Editing an antibody Fv against a DUF6916 domain-containing protein

The target is a DUF6916 domain-containing protein from Candidatus Koribacter versatilis.

Target sequence (residues carry no prefix): MASATHRDQRGQTVTVAIELSKELFKANLRTVFHFSLGEAGKRDLELMEVTLGKTDPRYETFSLMFRGAREEHLEQRTYDVNHDAIGEFPLFITAVERNDAGTFYEAVFNRLLRAEG

Starting Fv (heavy chain H: and light chain L:, each numbered sequentially): VH: EVQLVESGGGLIQPGGSLRLSCAASGFSFSSGAMSWVRQAPGKGLEWVSVINKFGNTFYADSVKGRFTISRDNSKNTLYLQMSSLRAEDTAVYYCAREHPQPSAYWGQGTMVTVSS VL: DIQMTQSPFTLSASVGDRVTITCRASQSVSDDLNWYQQKPGKAPKLLIYAASNLKSGVPSRFSGSESGTDFTLTISSLQPEDFATYYCQQDYDDLYTFGQGTKVEIK

Predicted complex (target, then binder):
């Protein structure tokens, strides 16, 4: 799960292989991601953290932490997500905590890195 | 209800070793960072060590090479292995949950006294 | 390491006074700055998170603000139960450094 699609300025869908890397998400910390609920609408979650996993030359592990409304409860499943700067991509999330600041959801990536030499 | 319970403190001679434990319940232990914070008698709070959810560890310079933080997510337990203990390590040791947003969850602490 | 320099170290005040405590970070920590209150023999209690957000249940006389790397905790009208030691803490990086503390004492 390493790429996203997005629409150009004319509204046409463009398939672009934008890698869903830790750097991409770190550049978009504290921005809103739109999670589709299909006919039920959309929910906006804010990207709060990108946590790096252990270093490995073949792959990288990282996690995202999203914050939603305290009273909202998104089920553990894959959602179609849209972001203004990144485009559209599927993302599996799990609710992991609720506190004064909101309800928090985790997504974990294990992304294969290109081999070098 | 959220609980953090430290144990394993006590009196130890300089150069000795001690292992602290922190049992956690009432929240998703595996999804956040956990830390040890200490307070010497009459002194301020001093951060000691943190372990993130992937097991990456970080230490204050004063304890590097002597203390090892670890976690067992299957038992919801945080550990601090202390070795080469010194008199200046005498303190109450708290475990705390740090993320995903600062949780207000601190244990009540366990006292470590290093004295000959 | 990010250093958190807190001032003053000790502050004497009377009930009803406006109290201001400052904390300066040695580098930018965004708004990742928390304020804690600690009374003798007790664990610290979170008052303010993310520089200016009041934790649920904390009286509204407490407020936090930031300007660059300078952070301020304000108690608008000091109450008897507010005599305690206050700490700032950054959680911007993985080291979670505390300031030295400010003891607020009764005059």
């Amino acid at each position: 799960m390493a790429s996203a699609t997005h629409r150009d300025q004319r509204g046409q869908t463009v398939t672009v292989a934008i890698e869903l890397s830790k750097e991409l998400f770190k550049a978009n910390l504290r921005t809103v991601f739109h999670f589709s609920l299909g006919e039920a609408g959309k929910r906006d979650l804010e990207l709060m953290e990108v946590t790096l996993g252990k270093t490995d030359p073949r792959y990288e592990t990282f996690s995202l932490m999203f914050r939603g409304a305290r009273e909202e409860h998104l089920e553990q499943r894959t959602y179609d997500v849209n972001h203004d700067a990144i485009g559209e991509f599927p993302l599996f999330i799990t609710a992991v905590e609720r506190n004064d600041a909101g309800t928090f959801y985790e997504a974990v990536f294990n992304r294969l890195l290109r081999a070098e030499g | 209800e959220v609980q953090l319970v430290e144990s394993g403190g006590g009196l130890i001679q300089p150069g000795g070793s001690l292992r602290l434990s922190c049992a956690a319940s009432g929240f998703s232990f595996s999804s956040g960072a956990m830390s040890w914070v200490r307070q010497a008698p009459g002194k301020g709070l001093e951060w000691v060590s943190v372990i993130n959810k992937f097991g990456n560890t970080f230490y204050a310079d004063s304890v590097k090479g002597r203390f090892t933080i670890s976690r067992d997510n299957s038992k919801n337990t945080l550990y601090l292995q202390m070795s080469s203990l010194r008199a200046e390590d005498t303190a109450v040791y708290y475990c705390a949950r740090e993320h995903p947003q600062p949780s207000a969850y601190w244990g009540q602490g366990t006292m470590v006294t290093v004295s000959s | 390491d990010i250093q958190m320099t807190q001032s003053p170290f000790t502050l004497s005040a009377s009930v009803g006074d406006r109290v201001t405590i400052t904390c300066r970070a040695s580098q930018s920590v965004s708004d990742d700055l928390n304020w804690y209150q600690q009374k003798p023999g007790k664990a610290p209690k979170l008052l303010i998170y993310a520089a200016s957000n009041l934790k649920s249940g904390v009286p509204s006389r407490f407020s936090g603000s930031e300007s660059g790397t300078d952070f301020t905790l304000t108690i608008s009208s000091l109450q008897p139960e507010d005599f305690a030691t206050y700490y700032c803490q950054q959680d911007y990086d993985d080291l979670y450094t505390f300031g030295q503390g400010t003891k607020v004492e009764i005059k």

All structures and binding outcomes described here are computed, and none has been measured.

Step 1 makes H:R97Q/H:P100V/L:S56E, and computed binding goes down sharply. In the parent, the best design so far, H:R97 forms a salt bridge with E97, H:P100 rests against M65, E97 and F104, and the backbone of L:S56 hydrogen-bonds to D100. The variant cannot be placed reliably on the target. Losing an ion pair, loosening CDR-H3 and putting an acid beside D100 are all plausible costs.

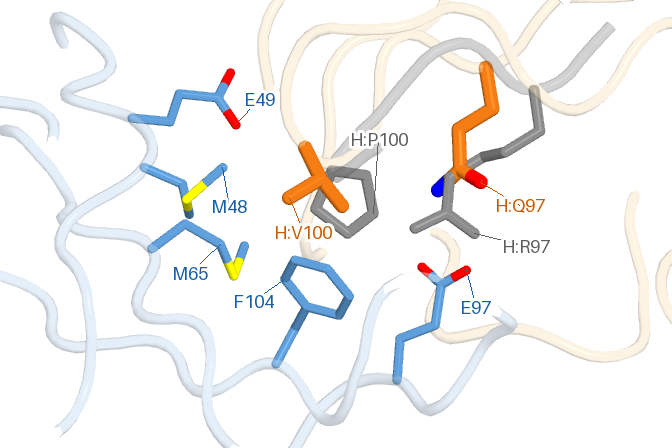
H:P100V and H:R97Q near E49, M65, E97 and F104, with old side chains gray, new ones orange and target residues blue. These views use one predicted model apiece and draw its polar contacts as dashes; the text goes by what most predictions agree on, which may be fewer bonds.

Step 2, H:S28F/H:N56Q/H:H99V, scores below the parent. The new phenylalanine leans on V96, and the longer H:Q56 shifts a hydrogen bond from the backbone of L52 to that of G53. Valine, however, cannot replace the hydrogen bond from H:H99 to E49, and L:Y49 leaves A101. These losses may outweigh the added packing.

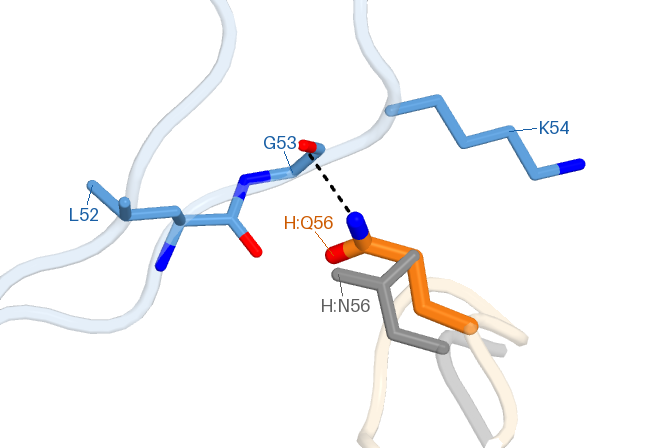
H:N56Q beside L52, G53 and K54.

In step 3, H:S28I/H:F54P is strongly disfavored by the calculation. H:S28 only grazes V96 in the parent, whereas H:F54 in CDR-H2 covers a patch formed by T51, L52, G53, T61, F62 and S63. No dependable complex emerges for the variant. Proline is the likelier culprit, since it removes the broad ring and constrains the loop backbone.

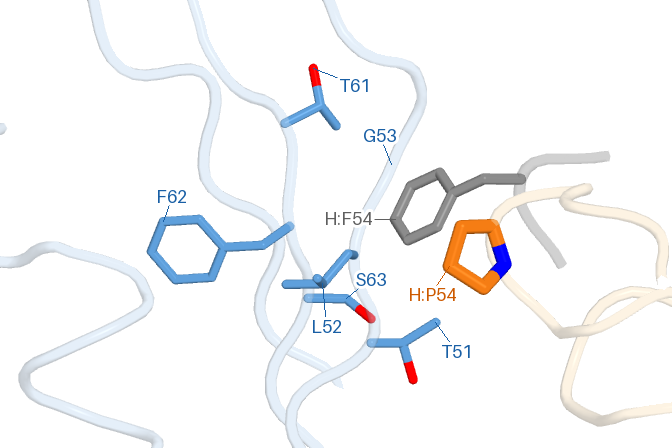
H:F54P overlaid on the parent's pose, with T51 to G53 and T61 to S63.

Step 4 introduces H:G55D/L:K55L, which is expected to hurt. Neither new side chain keeps a stable contact. Leucine gives up the salt bridge from L:K55 to D100, and neighboring L:S56 loses its hydrogen bond to the same aspartate. The starting design remains the parent.

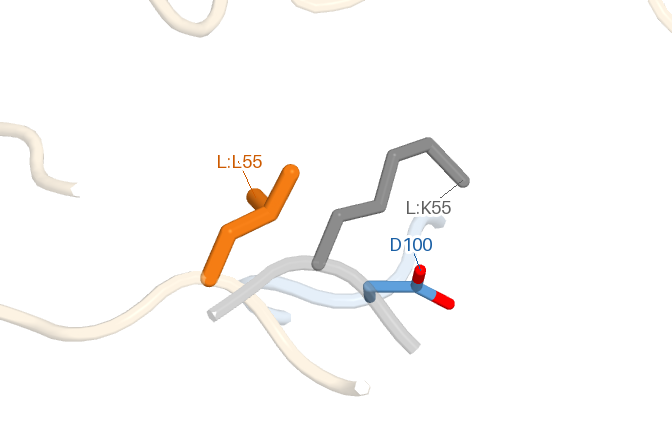
L:K55L next to D100.

With H:H99R/L:D32N in step 5, computed binding goes up. Where histidine offers E49 a hydrogen bond, the longer, positively charged arginine forms a salt bridge and still packs against it. The backbone of H:P100 also gains a hydrogen bond to N99. L:N32 merely brushes R30, so the contacts point toward the arginine, although the edits are not tested separately. Both are carried forward.

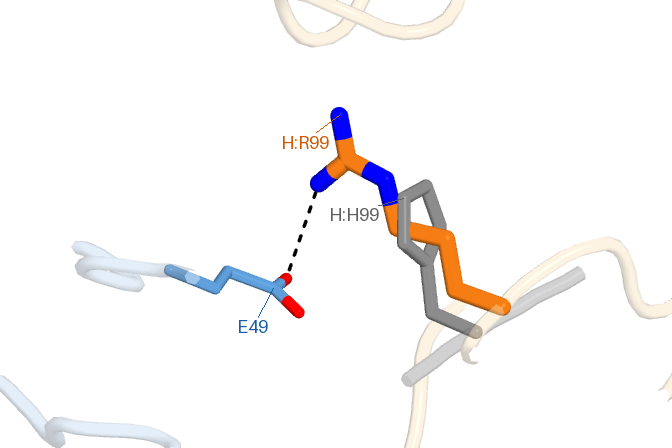
H:H99R next to E49.

Step 6, H:S28T/H:S31V/L:N53R, is favored by the calculation and becomes the parent. None of these positions holds a consistent contact in the step 5 design. Now H:T28 hydrogen-bonds to the backbone of V96 and to E97, while H:V31 gives V96 a nonpolar partner. L:R53 lies along R30 and forms a salt bridge with E46, at the price of approaching the positive R67. H:P100 gains M65 and L:Y49 bonds to R67, while CDR-H3 gives up some contacts with E97 and N99. The credit belongs to the set.

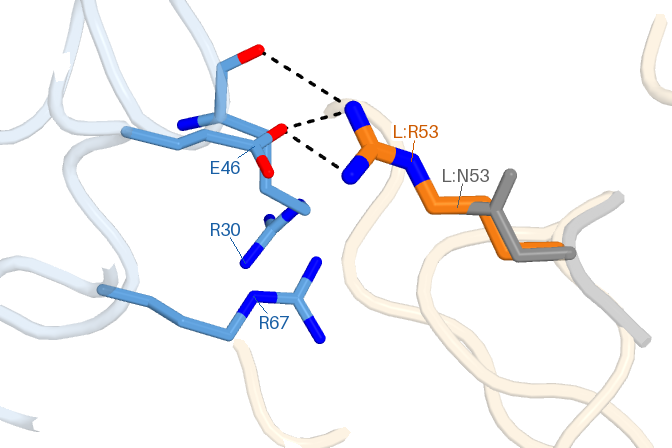
L:N53R among R30, E46 and R67, with the old binder overlaid on the new pose.

Step 7 tries H:F54Y/H:Q101N/L:R53Y and scores far below the parent. H:Y54 gains a hydrogen bond to S63 but no longer covers T61 and F62, suggesting that the hydroxyl displaces the ring. L:Y53 loses the E46 salt bridge and the packing against R30, and a hydrogen bond from L:N32 to R30 also disappears. Position H:101 is marginal with either side chain.

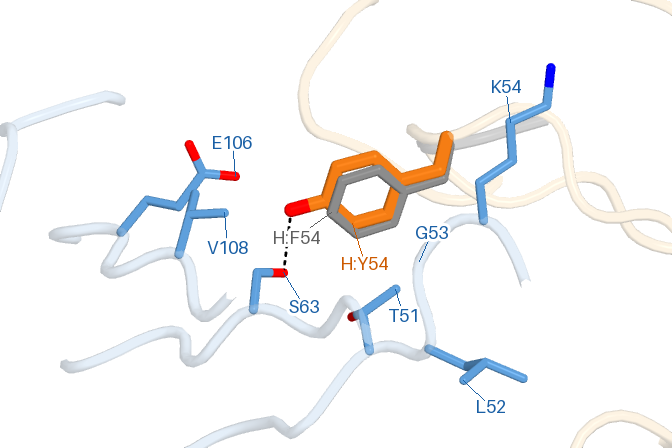
H:F54Y with T51, L52, G53 and S63.

Step 8 reverts two positions with H:T28S/L:N32D, and computed binding is essentially unchanged. Serine reproduces threonine's contacts with V96 and E97, so the methyl group appears dispensable. L:D32 turns the hydrogen bond with R30 into a salt bridge without evident benefit. The step 6 parent is kept.

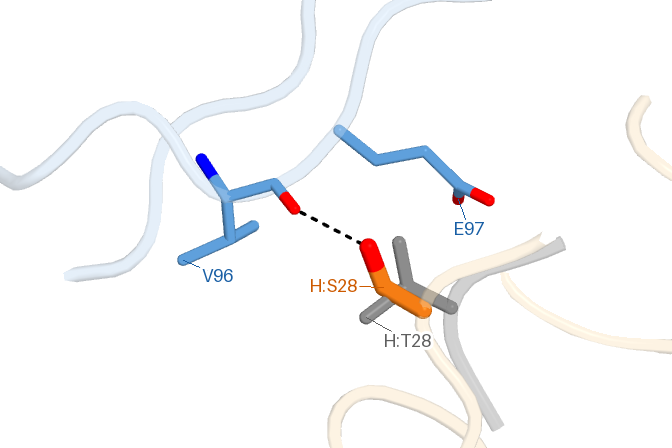
H:T28S beside V96 and E97.

In step 9, H:R97N/L:Y49E/L:R53Q is computed to be very unfavorable. The shorter, neutral amides abandon the salt bridges to E97 and E46. L:E49 pairs with R67 in place of tyrosine's hydrogen bond, but L:D31 and L:N32 both release R30, and H:S103 releases N99. The new ion pair apparently cannot repay such widespread losses.

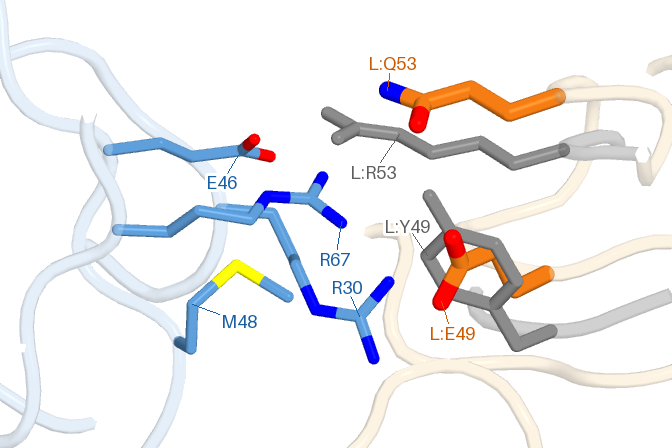
L:R53Q and L:Y49E with R30, E46, M48 and R67.

Step 10, H:F54L/H:N56I/L:Y49L, is expected to hurt badly. H:L54 reaches T51, G53 and F62 but misses the rest of the phenylalanine's patch. H:I56 lies against G53 and K54, yet cannot hydrogen-bond to the backbone of L52 and G53 as asparagine does. L:L49 loses R67. These aliphatic side chains seem to supply neither the flat surface nor the polar groups that the sites use.

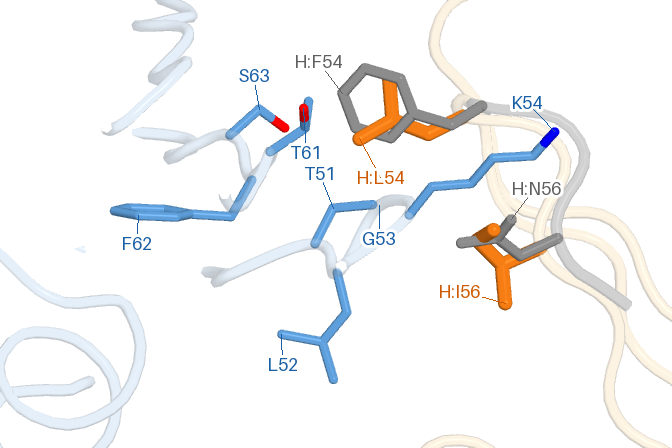
H:F54L and H:N56I against T51 to K54 and T61 to S63.

After H:K53V/H:R99Y in step 11, computed binding goes down steeply. The parent's H:K53 lies on T51, hydrogen-bonds to S63 and pairs with E106, while H:R99 at this stage simply packs against E49. The variant has no trustworthy placement, but removing positive charges that face glutamates is a reasonable explanation.

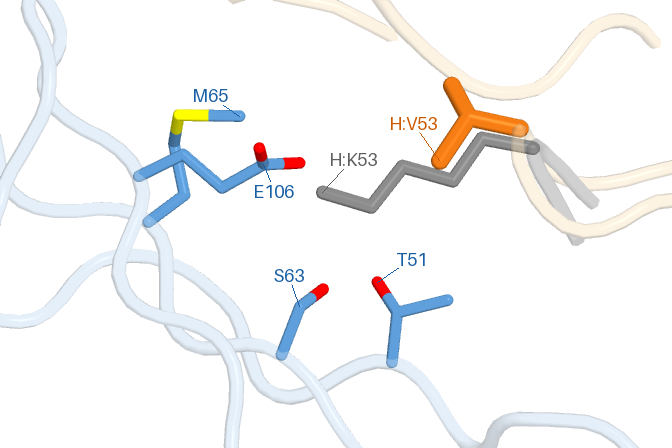
H:K53V overlaid on the parent's pose, with T51, S63, M65 and E106.

Step 12 makes H:F58N/H:E98L/H:A104P, which scores above the parent and replaces it. None of these residues engages the target steadily, before or after, so direct contacts do not explain the gain. Nearby, H:P100 now meets E49, H:P102 meets R67 and H:Y105 hydrogen-bonds to E97, while H:T28 loses its backbone bond to E97. The edits may act by reshaping or stiffening CDR-H3.

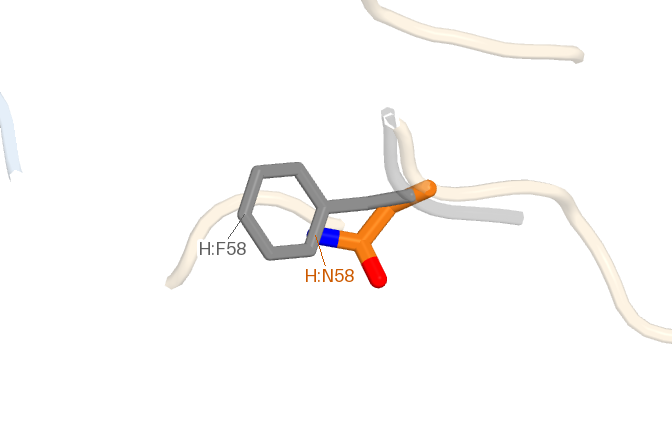
H:F58N, with no target residue near enough to be drawn.

Step 13, H:T28N/H:F54M/L:Y49D, is heavily disfavored by the calculation. H:N28 preserves the bond to the V96 backbone, but flexible H:M54 leaves T51 and L52 uncovered. L:D49 pairs with R30 instead of bonding to R67, and L:D91 joins it there, while L:N32 loses R30 and H:Y105 loses E97. Again, extra salt bridges do not rescue the variant.

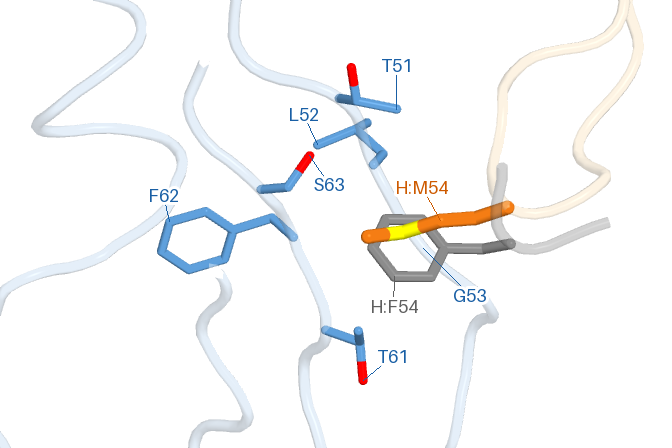
H:F54M with T51 to G53 and T61 to S63.

In step 14, H:V31D/H:K53P scores far below the parent. There, H:V31 touches V96 and E106, and H:K53 pairs with E106. The edits remove that glutamate's positive partner and put an acid beside it, and proline may also distort CDR-H2. This is inference, because the variant's position on the target is uncertain.

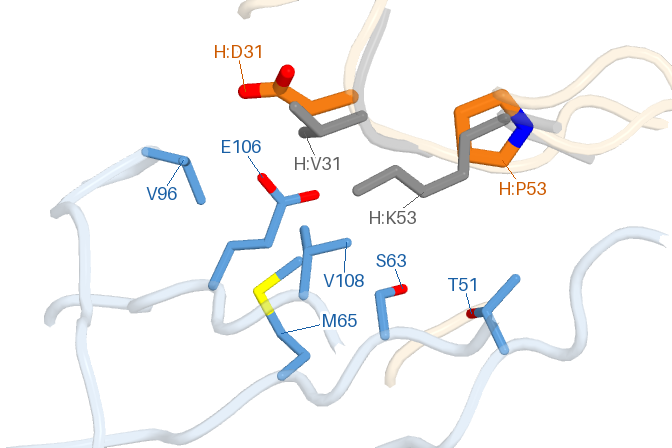
H:V31D and H:K53P overlaid on the parent's pose, near T51, S63, V96 and E106.

Step 15 introduces H:P100G/H:S103F/L:N32Y and is computed to be strongly unfavorable. Glycine has no side chain to take over proline's packing against E49, M65 and F104, and phenylalanine cannot keep serine's hydrogen bond to N99. H:P102 and H:Y105 lose packing too, suggesting that the whole loop is disturbed. L:Y32 rests on R30 and bonds to the M48 backbone, and H:R99 regains its E49 salt bridge, but these gains fall short.

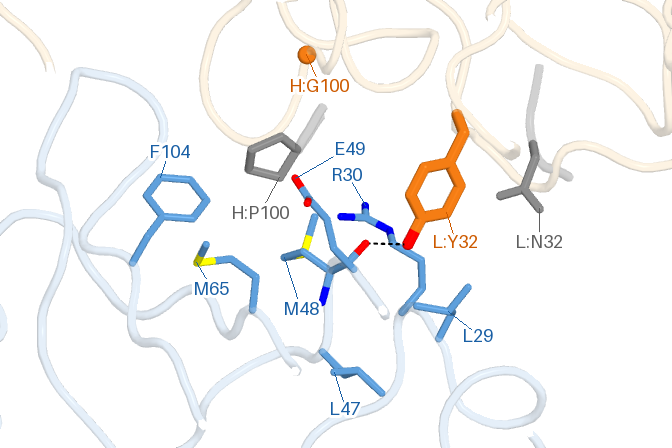
L:N32Y and H:P100G with R30, M48, E49, M65 and F104.

Step 16, H:V31R/H:F54Q/L:Y49W, is expected to hurt greatly. H:R31 keeps V96 and forms a salt bridge with E106, and L:W49 trades the R67 hydrogen bond for packing against M48 and R67. Polar H:Q54, however, retains only G53, while H:N52 loses its packing against T51 and H:N56 its bond to L52. The loosening of CDR-H2 probably dominates.

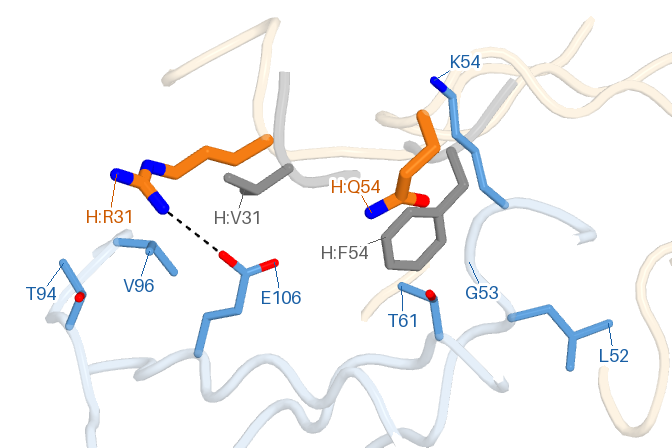
H:F54Q and H:V31R with L52, G53, T61, V96 and E106.

The best design is therefore that of step 12, whose computed binding is far above that of the start. It carries H:S28T/H:S31V/H:F58N/H:E98L/H:H99R/H:A104P and L:D32N/L:N53R, and its interface is predicted with confidence.

Final Fv: VH: EVQLVESGGGLIQPGGSLRLSCAASGFTFSVGAMSWVRQAPGKGLEWVSVINKFGNTNYADSVKGRFTISRDNSKNTLYLQMSSLRAEDTAVYYCARLRPQPSPYWGQGTMVTVSS VL: DIQMTQSPFTLSASVGDRVTITCRASQSVSDNLNWYQQKPGKAPKLLIYAASRLKSGVPSRFSGSESGTDFTLTISSLQPEDFATYYCQQDYDDLYTFGQGTKVEIK

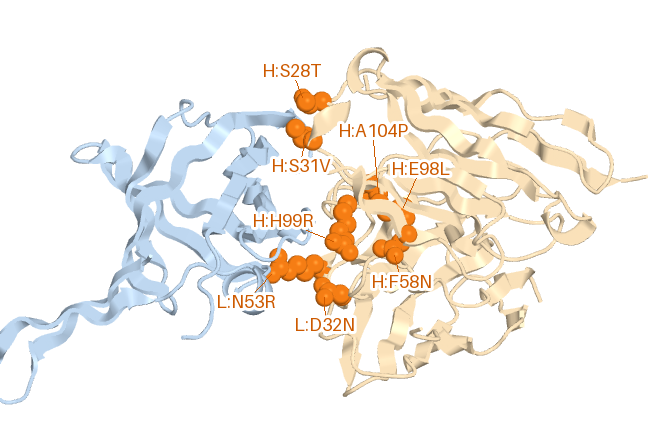
The whole final complex, with the target pale blue, the binder pale orange and side chains that differ from the start as orange spheres.

Against this target, the predictions favor a flat, nonpolar ring at H:54, spanning T51 to G53 and T61 to S63, with asparagines at H:52 and H:56 bonding to the adjacent target backbone. They also favor long, positive side chains facing the target's glutamates: H:K53 at E106, H:R97 at E97, H:R99 at E49 and L:R53 at E46. H:P100 and H:V31 supply compact packing against M65, F104 and V96. Polar groups complete the interface, with L:Y49 at R67, L:D31 and L:N32 at R30, and H:S103 and H:Y105 at N99. The set H:N58, H:L98 and H:P104 appears to help indirectly, and serine at H:28 together with aspartate at L:32 is tolerated.

The predictions disfavor every variant that replaces H:F54, even with tyrosine, or that removes the charge from H:K53, H:R97 or L:R53. The same holds for replacing H:P100 or L:Y49 and for putting proline at H:53 or H:54. Because the edits come in groups, each of these preferences is an inference. Together they favor preserving the existing packing and charge pairs over trading them for new contacts elsewhere.